Q: The target is a DUF5615 family PIN-like protein from Cytophagales: MSKILIDNNLSVNLIILLEKDFPGSKHVYQLGLHTASDSEIWEFAQKGFDAILSKGKDFYYKAVGSIPPPKLIWITTGNCSNKEIITLLQSKTALIKKFLKTDQNILTL

The starting design is an 80-residue minibinder: MKKLSKKDKKEFKKMFIDLMKKLGVKDISPDDVEDALADFEDADESILERMEAGFEYLGKVDKSLEDLAKKFKKLKKALQ

Computed backbone of the complex, before any changes:
Amino acid sequence: MSKILIDNNLSVNLIILLEKDFPGSKHVYQLGLHTASDSEIWEFAQKGFDAILSKGKDFYYKAVGSIPPPKLIWITTGNCSNKEIITLLQSKTALIKKFLKTDQNILTL
Amino acid sequence: MKKLSKKDKKEFKKMFIDLMKKLGVKDISPDDVEDALADFEDADESILERMEAGFEYLGKVDKSLEDLAKKFKKLKKALQ
Repeated sequence: MSKILIDNNLSVNLIILLEKDFPGSKHVYQLGLHTASDSEIWEFAQKGFDAILSKGKDFYYKAVGSIPPPKLIWITTGNCSNKEIITLLQSKTALIKKFLKTDQNILTL
Repeated sequence: MKKLSKKDKKEFKKMFIDLMKKLGVKDISPDDVEDALADFEDADESILERMEAGFEYLGKVDKSLEDLAKKFKKLKKALQ
């Protein structure tokens, strides 16, 4: 079972949407990490999450320079509505599951 | 465009706040609640079914959340 940590820049609504396919996934708001630095979030994820889901570029550099866990699922689409992000993640669920089983560190969506 | 009645919008917001509180989210903003309502009203059928599945899974692992899954199902029906 793959657990995803959802970053600040994504909606808390994703908690519900990810629960079926990625049970135990958490938003940083549930963990008191919403004011934490990217480094603190990364270090926390190393202990219990398979990936971080984020729009943030700063996690890209951390993922390039480190060994999983966590991996990075990086959303690079620009001015996307919450609906567009939800639809994207729904359409890519199988791709994300496959990526989490590879030795690659970064999935760009 | 599908929209809930004023009564059902209020019920959705109350349910969402209660859900977030039970999930450990302490400081949900009014904007987060309005965004969740907008996401629900704008959702297509496949997204609504995924939301319902998420609520049902949470209700299976935490009995205190079972009533929220029932409330969501009623609100989904009211929207459709």

Where does it sit?

A: On a mostly helical surface spanning target residues V12 to Q30 and K83 to Q90. Every structure and outcome here is a computational prediction, not a measurement.

Q: The first trial changes binder M to V at positions 20 and 51, which touch target V12 and L17 respectively. What happens?

A: The pair scores far below the start, which remains the working design. No reliable pose emerges, and neither edit can be blamed alone.

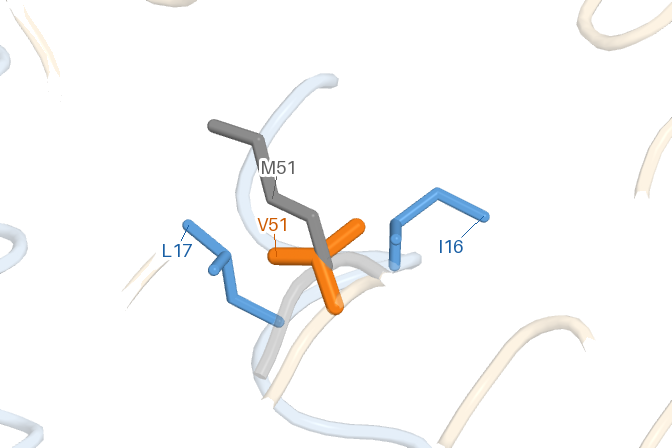
M to V at position 51, overlaid on the earlier pose near target I16 and L17, with the old side chain gray, the new orange and the target blue. These views use one predicted model apiece and draw its polar contacts as dashes; the text follows the consensus of the predictions, so the two can differ.

Q: And R to I at position 50? The arginine lies against target L17 and Q90 and forms a salt bridge with D21.

A: That is expected to hurt. Isoleucine keeps the packing, so the lost charge pairing is the likely cost.

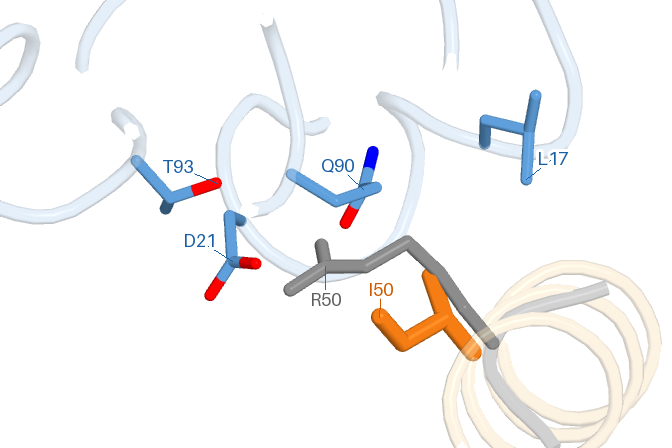
R to I at position 50, with target L17, D21, Q90 and T93.

Q: What about V to K at position 61, which has no lasting target contact?

A: It comes out ahead in the prediction and is kept. The lysine has no lasting contact either. Binder R50 gains a hydrogen bond to target Q90 and packing against T93, while binder M51 loosens from target L17, so the benefit may be indirect.

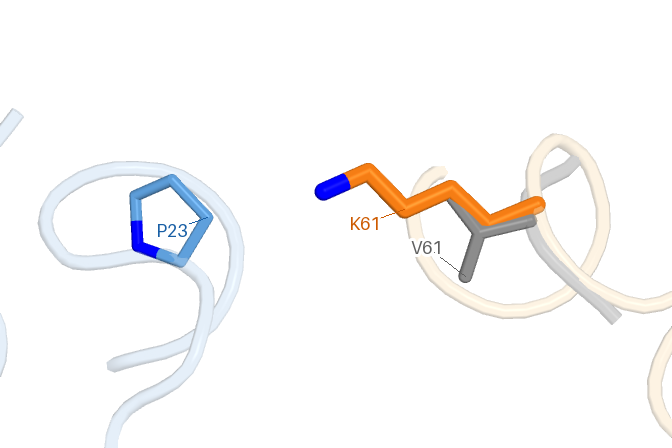
V to K at position 61, near target P23.

Q: Binder Y57 rests on target E19, K20 and P23. How does Y to R at position 57 fare?

A: The modelled interaction gets weaker. Arginine keeps E19 and P23 but loses K20, perhaps because their positive charges repel.

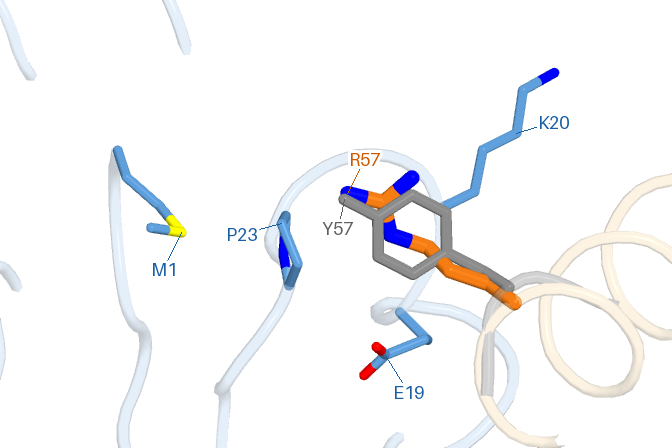
Y to R at position 57, with target E19, K20 and P23.

Q: What of R to Y at position 50 with A to K at position 53? The arginine engages target L17, D21, Q90 and T93; the alanine grazes K20.

A: The calculation strongly disfavors them. Lysine packs against K20 and tyrosine still meets L17 and Q90, but the D21 salt bridge and the hydrogen bonds to Q90 and T93 from position 50 vanish. Losing arginine probably matters again, though the edits are not separated.

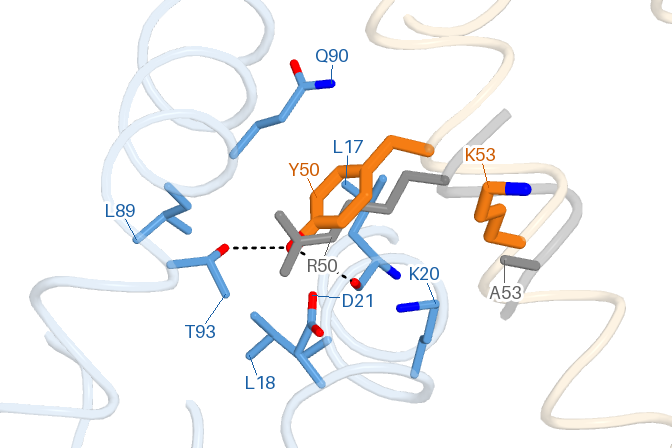
R to Y at position 50 and A to K at position 53, with target L17, K20, D21, Q90 and T93.

Q: And D to Q at position 39 with G to F at position 54? The aspartate hydrogen-bonds to target N13 and touches I86; the glycine skims I16 and E19.

A: They fall far behind in the prediction, without a dependable pose. A ring may not fit where glycine sits, but either edit could be responsible.

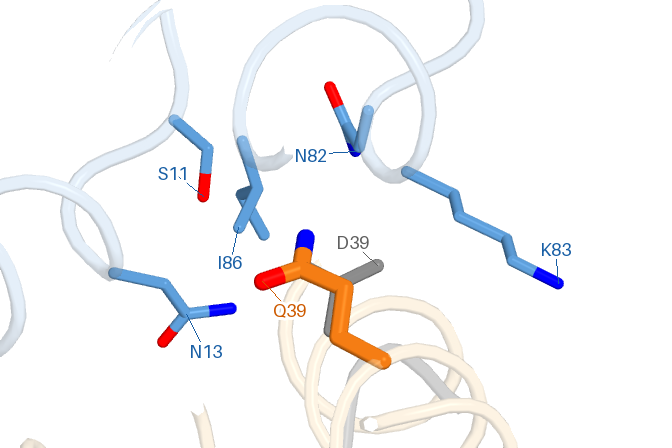
D to Q at position 39, with target N13, K83 and I86.

Q: How about Y to H at position 57, replacing the ring against target E19, K20 and P23?

A: This is expected to help and joins the working design. Histidine retains those contacts and adds a hydrogen bond to E19. A compact polar ring seems to suit this charged patch.

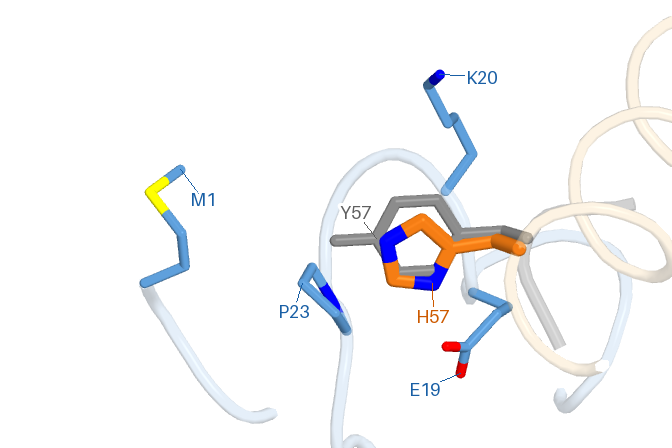
Y to H at position 57, with target E19, K20 and P23.

Q: What about A to T at position 36, which brushes target N13, with I to F at position 47, which lies on target I86?

A: The pair scores below the working design. Threonine still only brushes N13, and phenylalanine adds target L17. However, binder D39 loses target N13 and I86, and binder D27 loses its hydrogen bond to target H34. The extra bulk may shift the interface.

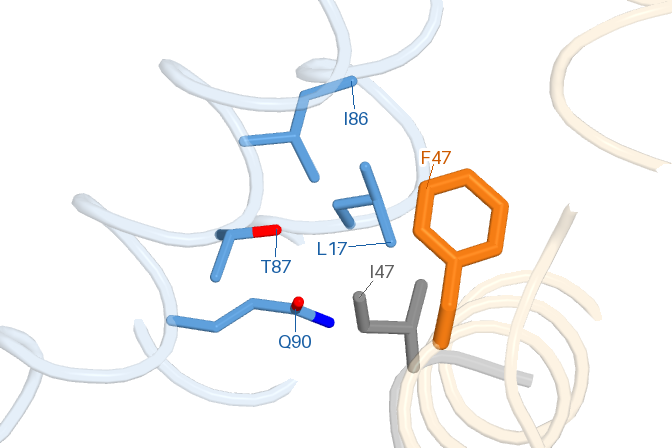
I to F at position 47, with target L17, I86 and Q90.

Q: And G to Y at position 24, a loop residue that hardly reaches target Y29 and Q30?

A: The prediction is about level, so glycine stays. Tyrosine makes no closer contact, which probably explains it.

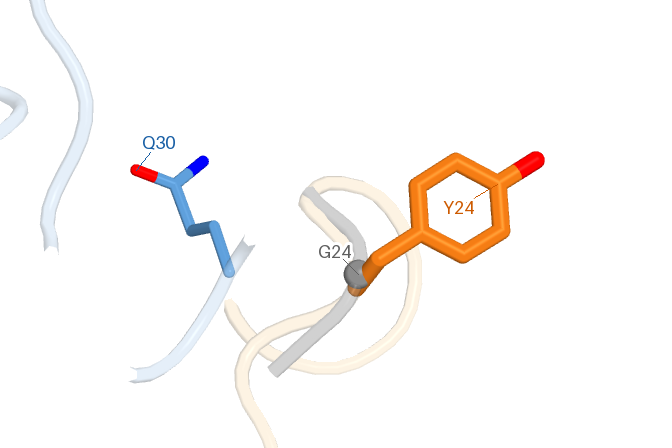
G to Y at position 24, near target Q30.

Q: Binder L23 hydrogen-bonds through its backbone to target Q30. What does L to F at position 23 do?

A: The modelled interaction gets much weaker. The ring packs against target I15, I16 and Q30, but that hydrogen bond goes, as does the one from binder D27 to target H34. Accommodating the ring may displace the adjoining binder loop.

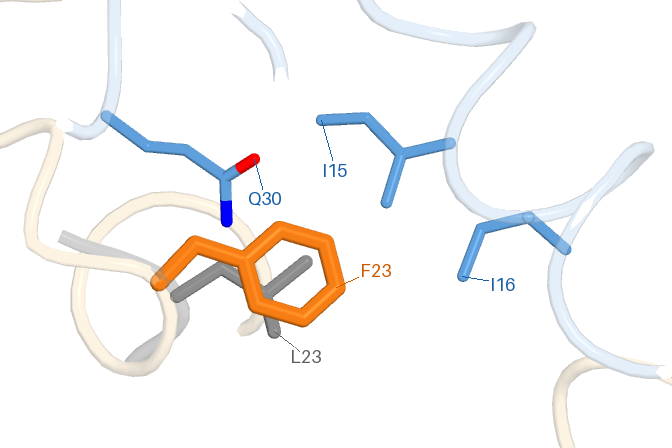
L to F at position 23, with target I15, I16 and Q30.

Q: What of D to N at position 27 with M to F at position 51? The aspartate hydrogen-bonds to target H34; the methionine now only grazes I16 and L17.

A: The calculation favors the pair, and both carry forward. Asparagine gives up the hydrogen bond, while phenylalanine settles against target N13, I16 and L17. Better coverage of this largely hydrophobic patch is plausible, though this trial cannot divide the credit.

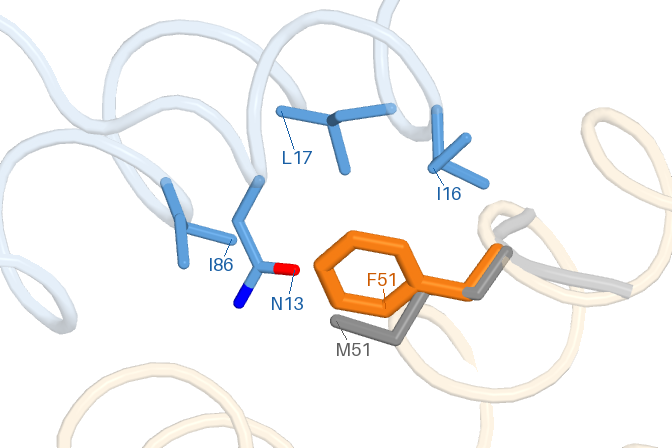
M to F at position 51, with target N13, I16, L17 and I86.

Q: And A to Q at position 36, at the fringe of target N13?

A: It comes out behind in the prediction. Glutamine packs and hydrogen-bonds with N13, and binder D42 gains a salt bridge to target K83, but binder D39 loses N13 and I86. Glutamine may be competing with a better partner for N13.

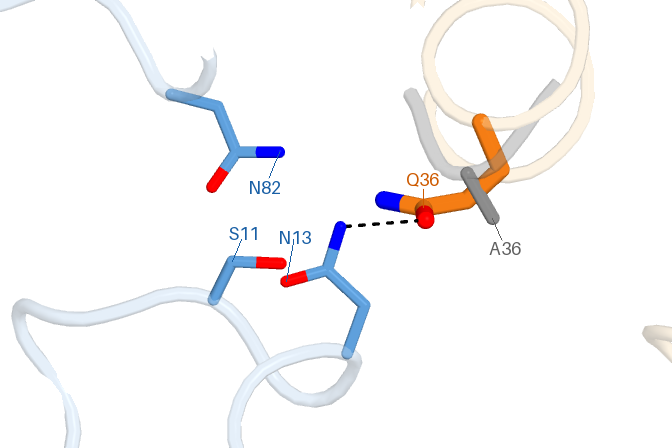
A to Q at position 36, with target S11, N13 and N82.

Q: How about K to M at position 26, whose backbone hydrogen-bonds to that of target Y29?

A: The edit is expected to hurt. Methionine preserves that bond and adds packing against target G32 and H34, so the contacts do not explain the result.

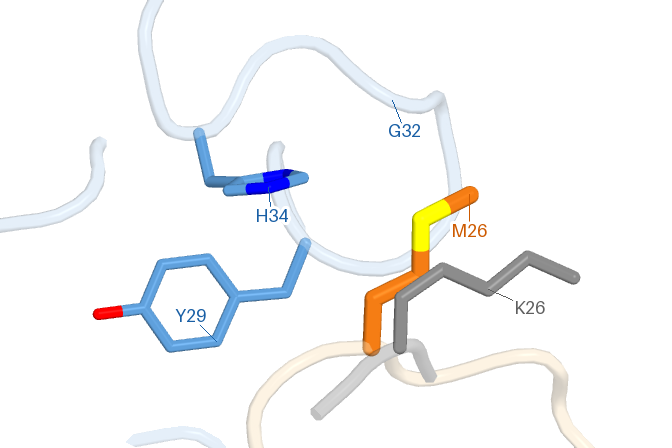
K to M at position 26, with target Y29, G32 and H34.

Q: Binder G54 lightly touches target I16, E19 and K20. What about G to L at position 54?

A: It scores far below the working design, with no trustworthy pose. As with phenylalanine here, the likely problem is crowding where the binder's third helix passes close to the target.

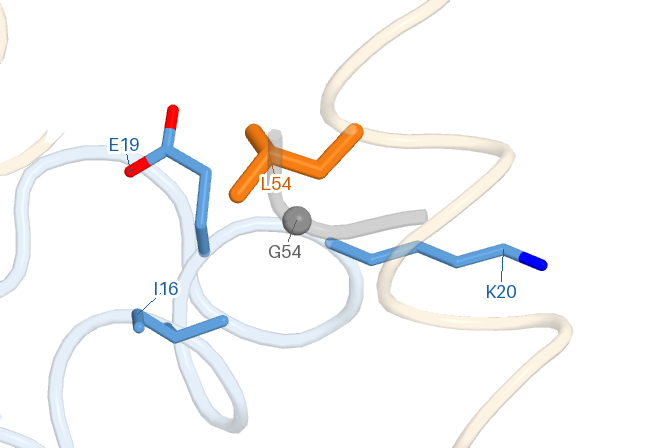
G to L at position 54, with target I16, E19 and K20.

Q: And F to L at position 51, where the ring covers target N13, I16 and L17?

A: The calculation disfavors it. Leucine keeps I16 and L17 but misses N13, and packing fades between binder F16 and target V12 and between binder R50 and target Q90. This single edit suggests that the ring's breadth matters.

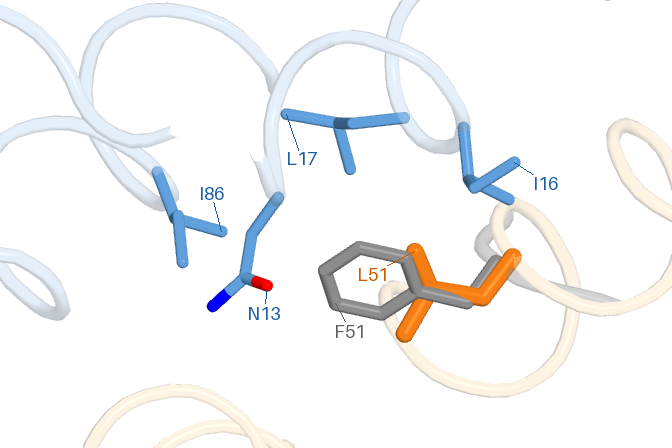
F to L at position 51, with target N13, I16, L17 and I86.

Q: What about L to A at position 19 with F to Y at position 55? Both old residues touch target I16.

A: The modelled interaction gets stronger, and both edits are kept. Alanine lets go of I16 while tyrosine stays against it. Binder F16 gains target N13, and binder F51 gains target I86. The helices may seat better, but neither edit's share is known.

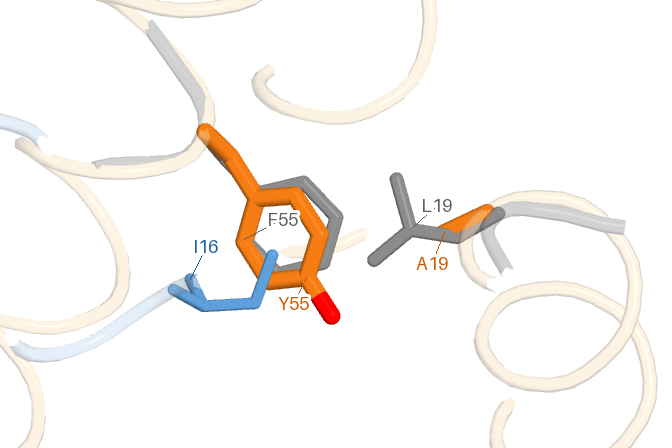
L to A at position 19 and F to Y at position 55, with target I16.

Q: And D to Q at position 42, which leans on target K83?

A: The prediction is essentially unchanged, and aspartate stays. Glutamine touches K83 too, suggesting that a negative charge is not essential here.

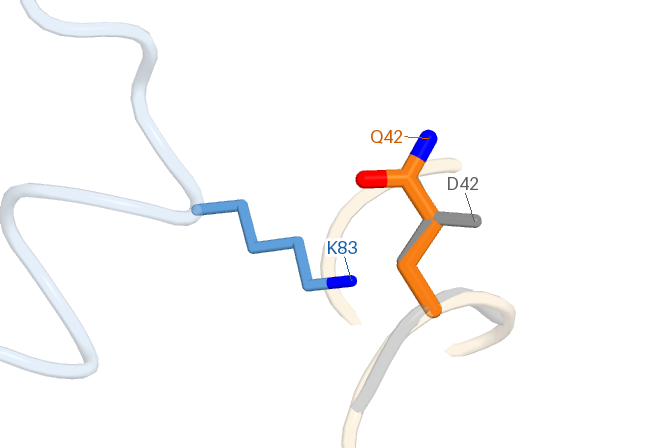
D to Q at position 42, with target K83.

Q: Which design is best overall?

A: The one carrying A19, N27, F51, Y55, H57 and K61. It scores far above the start, with a confidently predicted interface in which binder K61 now forms a salt bridge with target E19.

Its sequence is: MKKLSKKDKKEFKKMFIDAMKKLGVKNISPDDVEDALADFEDADESILERFEAGYEHLGKKDKSLEDLAKKFKKLKKALQ

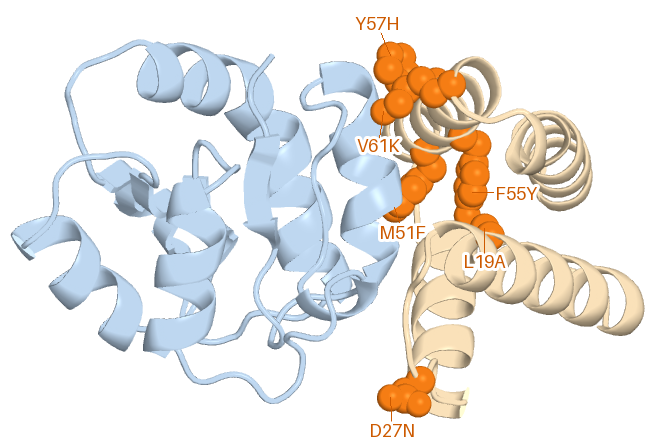
The final complex, with the target pale blue, the binder pale orange and side chains that differ from the start as orange spheres.

Q: What does this target want from a binder?

A: The predictions favor a hydrophobic center with polar partners around it. Target I16, L17 and I86 are covered by a broad ring at binder position 51, flanked by I47 and Y55, while binder F16 and M20 cover target V12. Around these, the favored binder has arginine at 50 for target D21, Q90 and T93, histidine at 57 for E19, and aspartate at 39 for N13. It also keeps backbone hydrogen bonds from positions 23 and 26 to target Q30 and Y29.

The predictions disfavor bulk at binder position 54, phenylalanine at 23, methionine at 26, glutamine at 36 and arginine at 57. Added packing tends to come out behind when it costs established hydrogen bonds.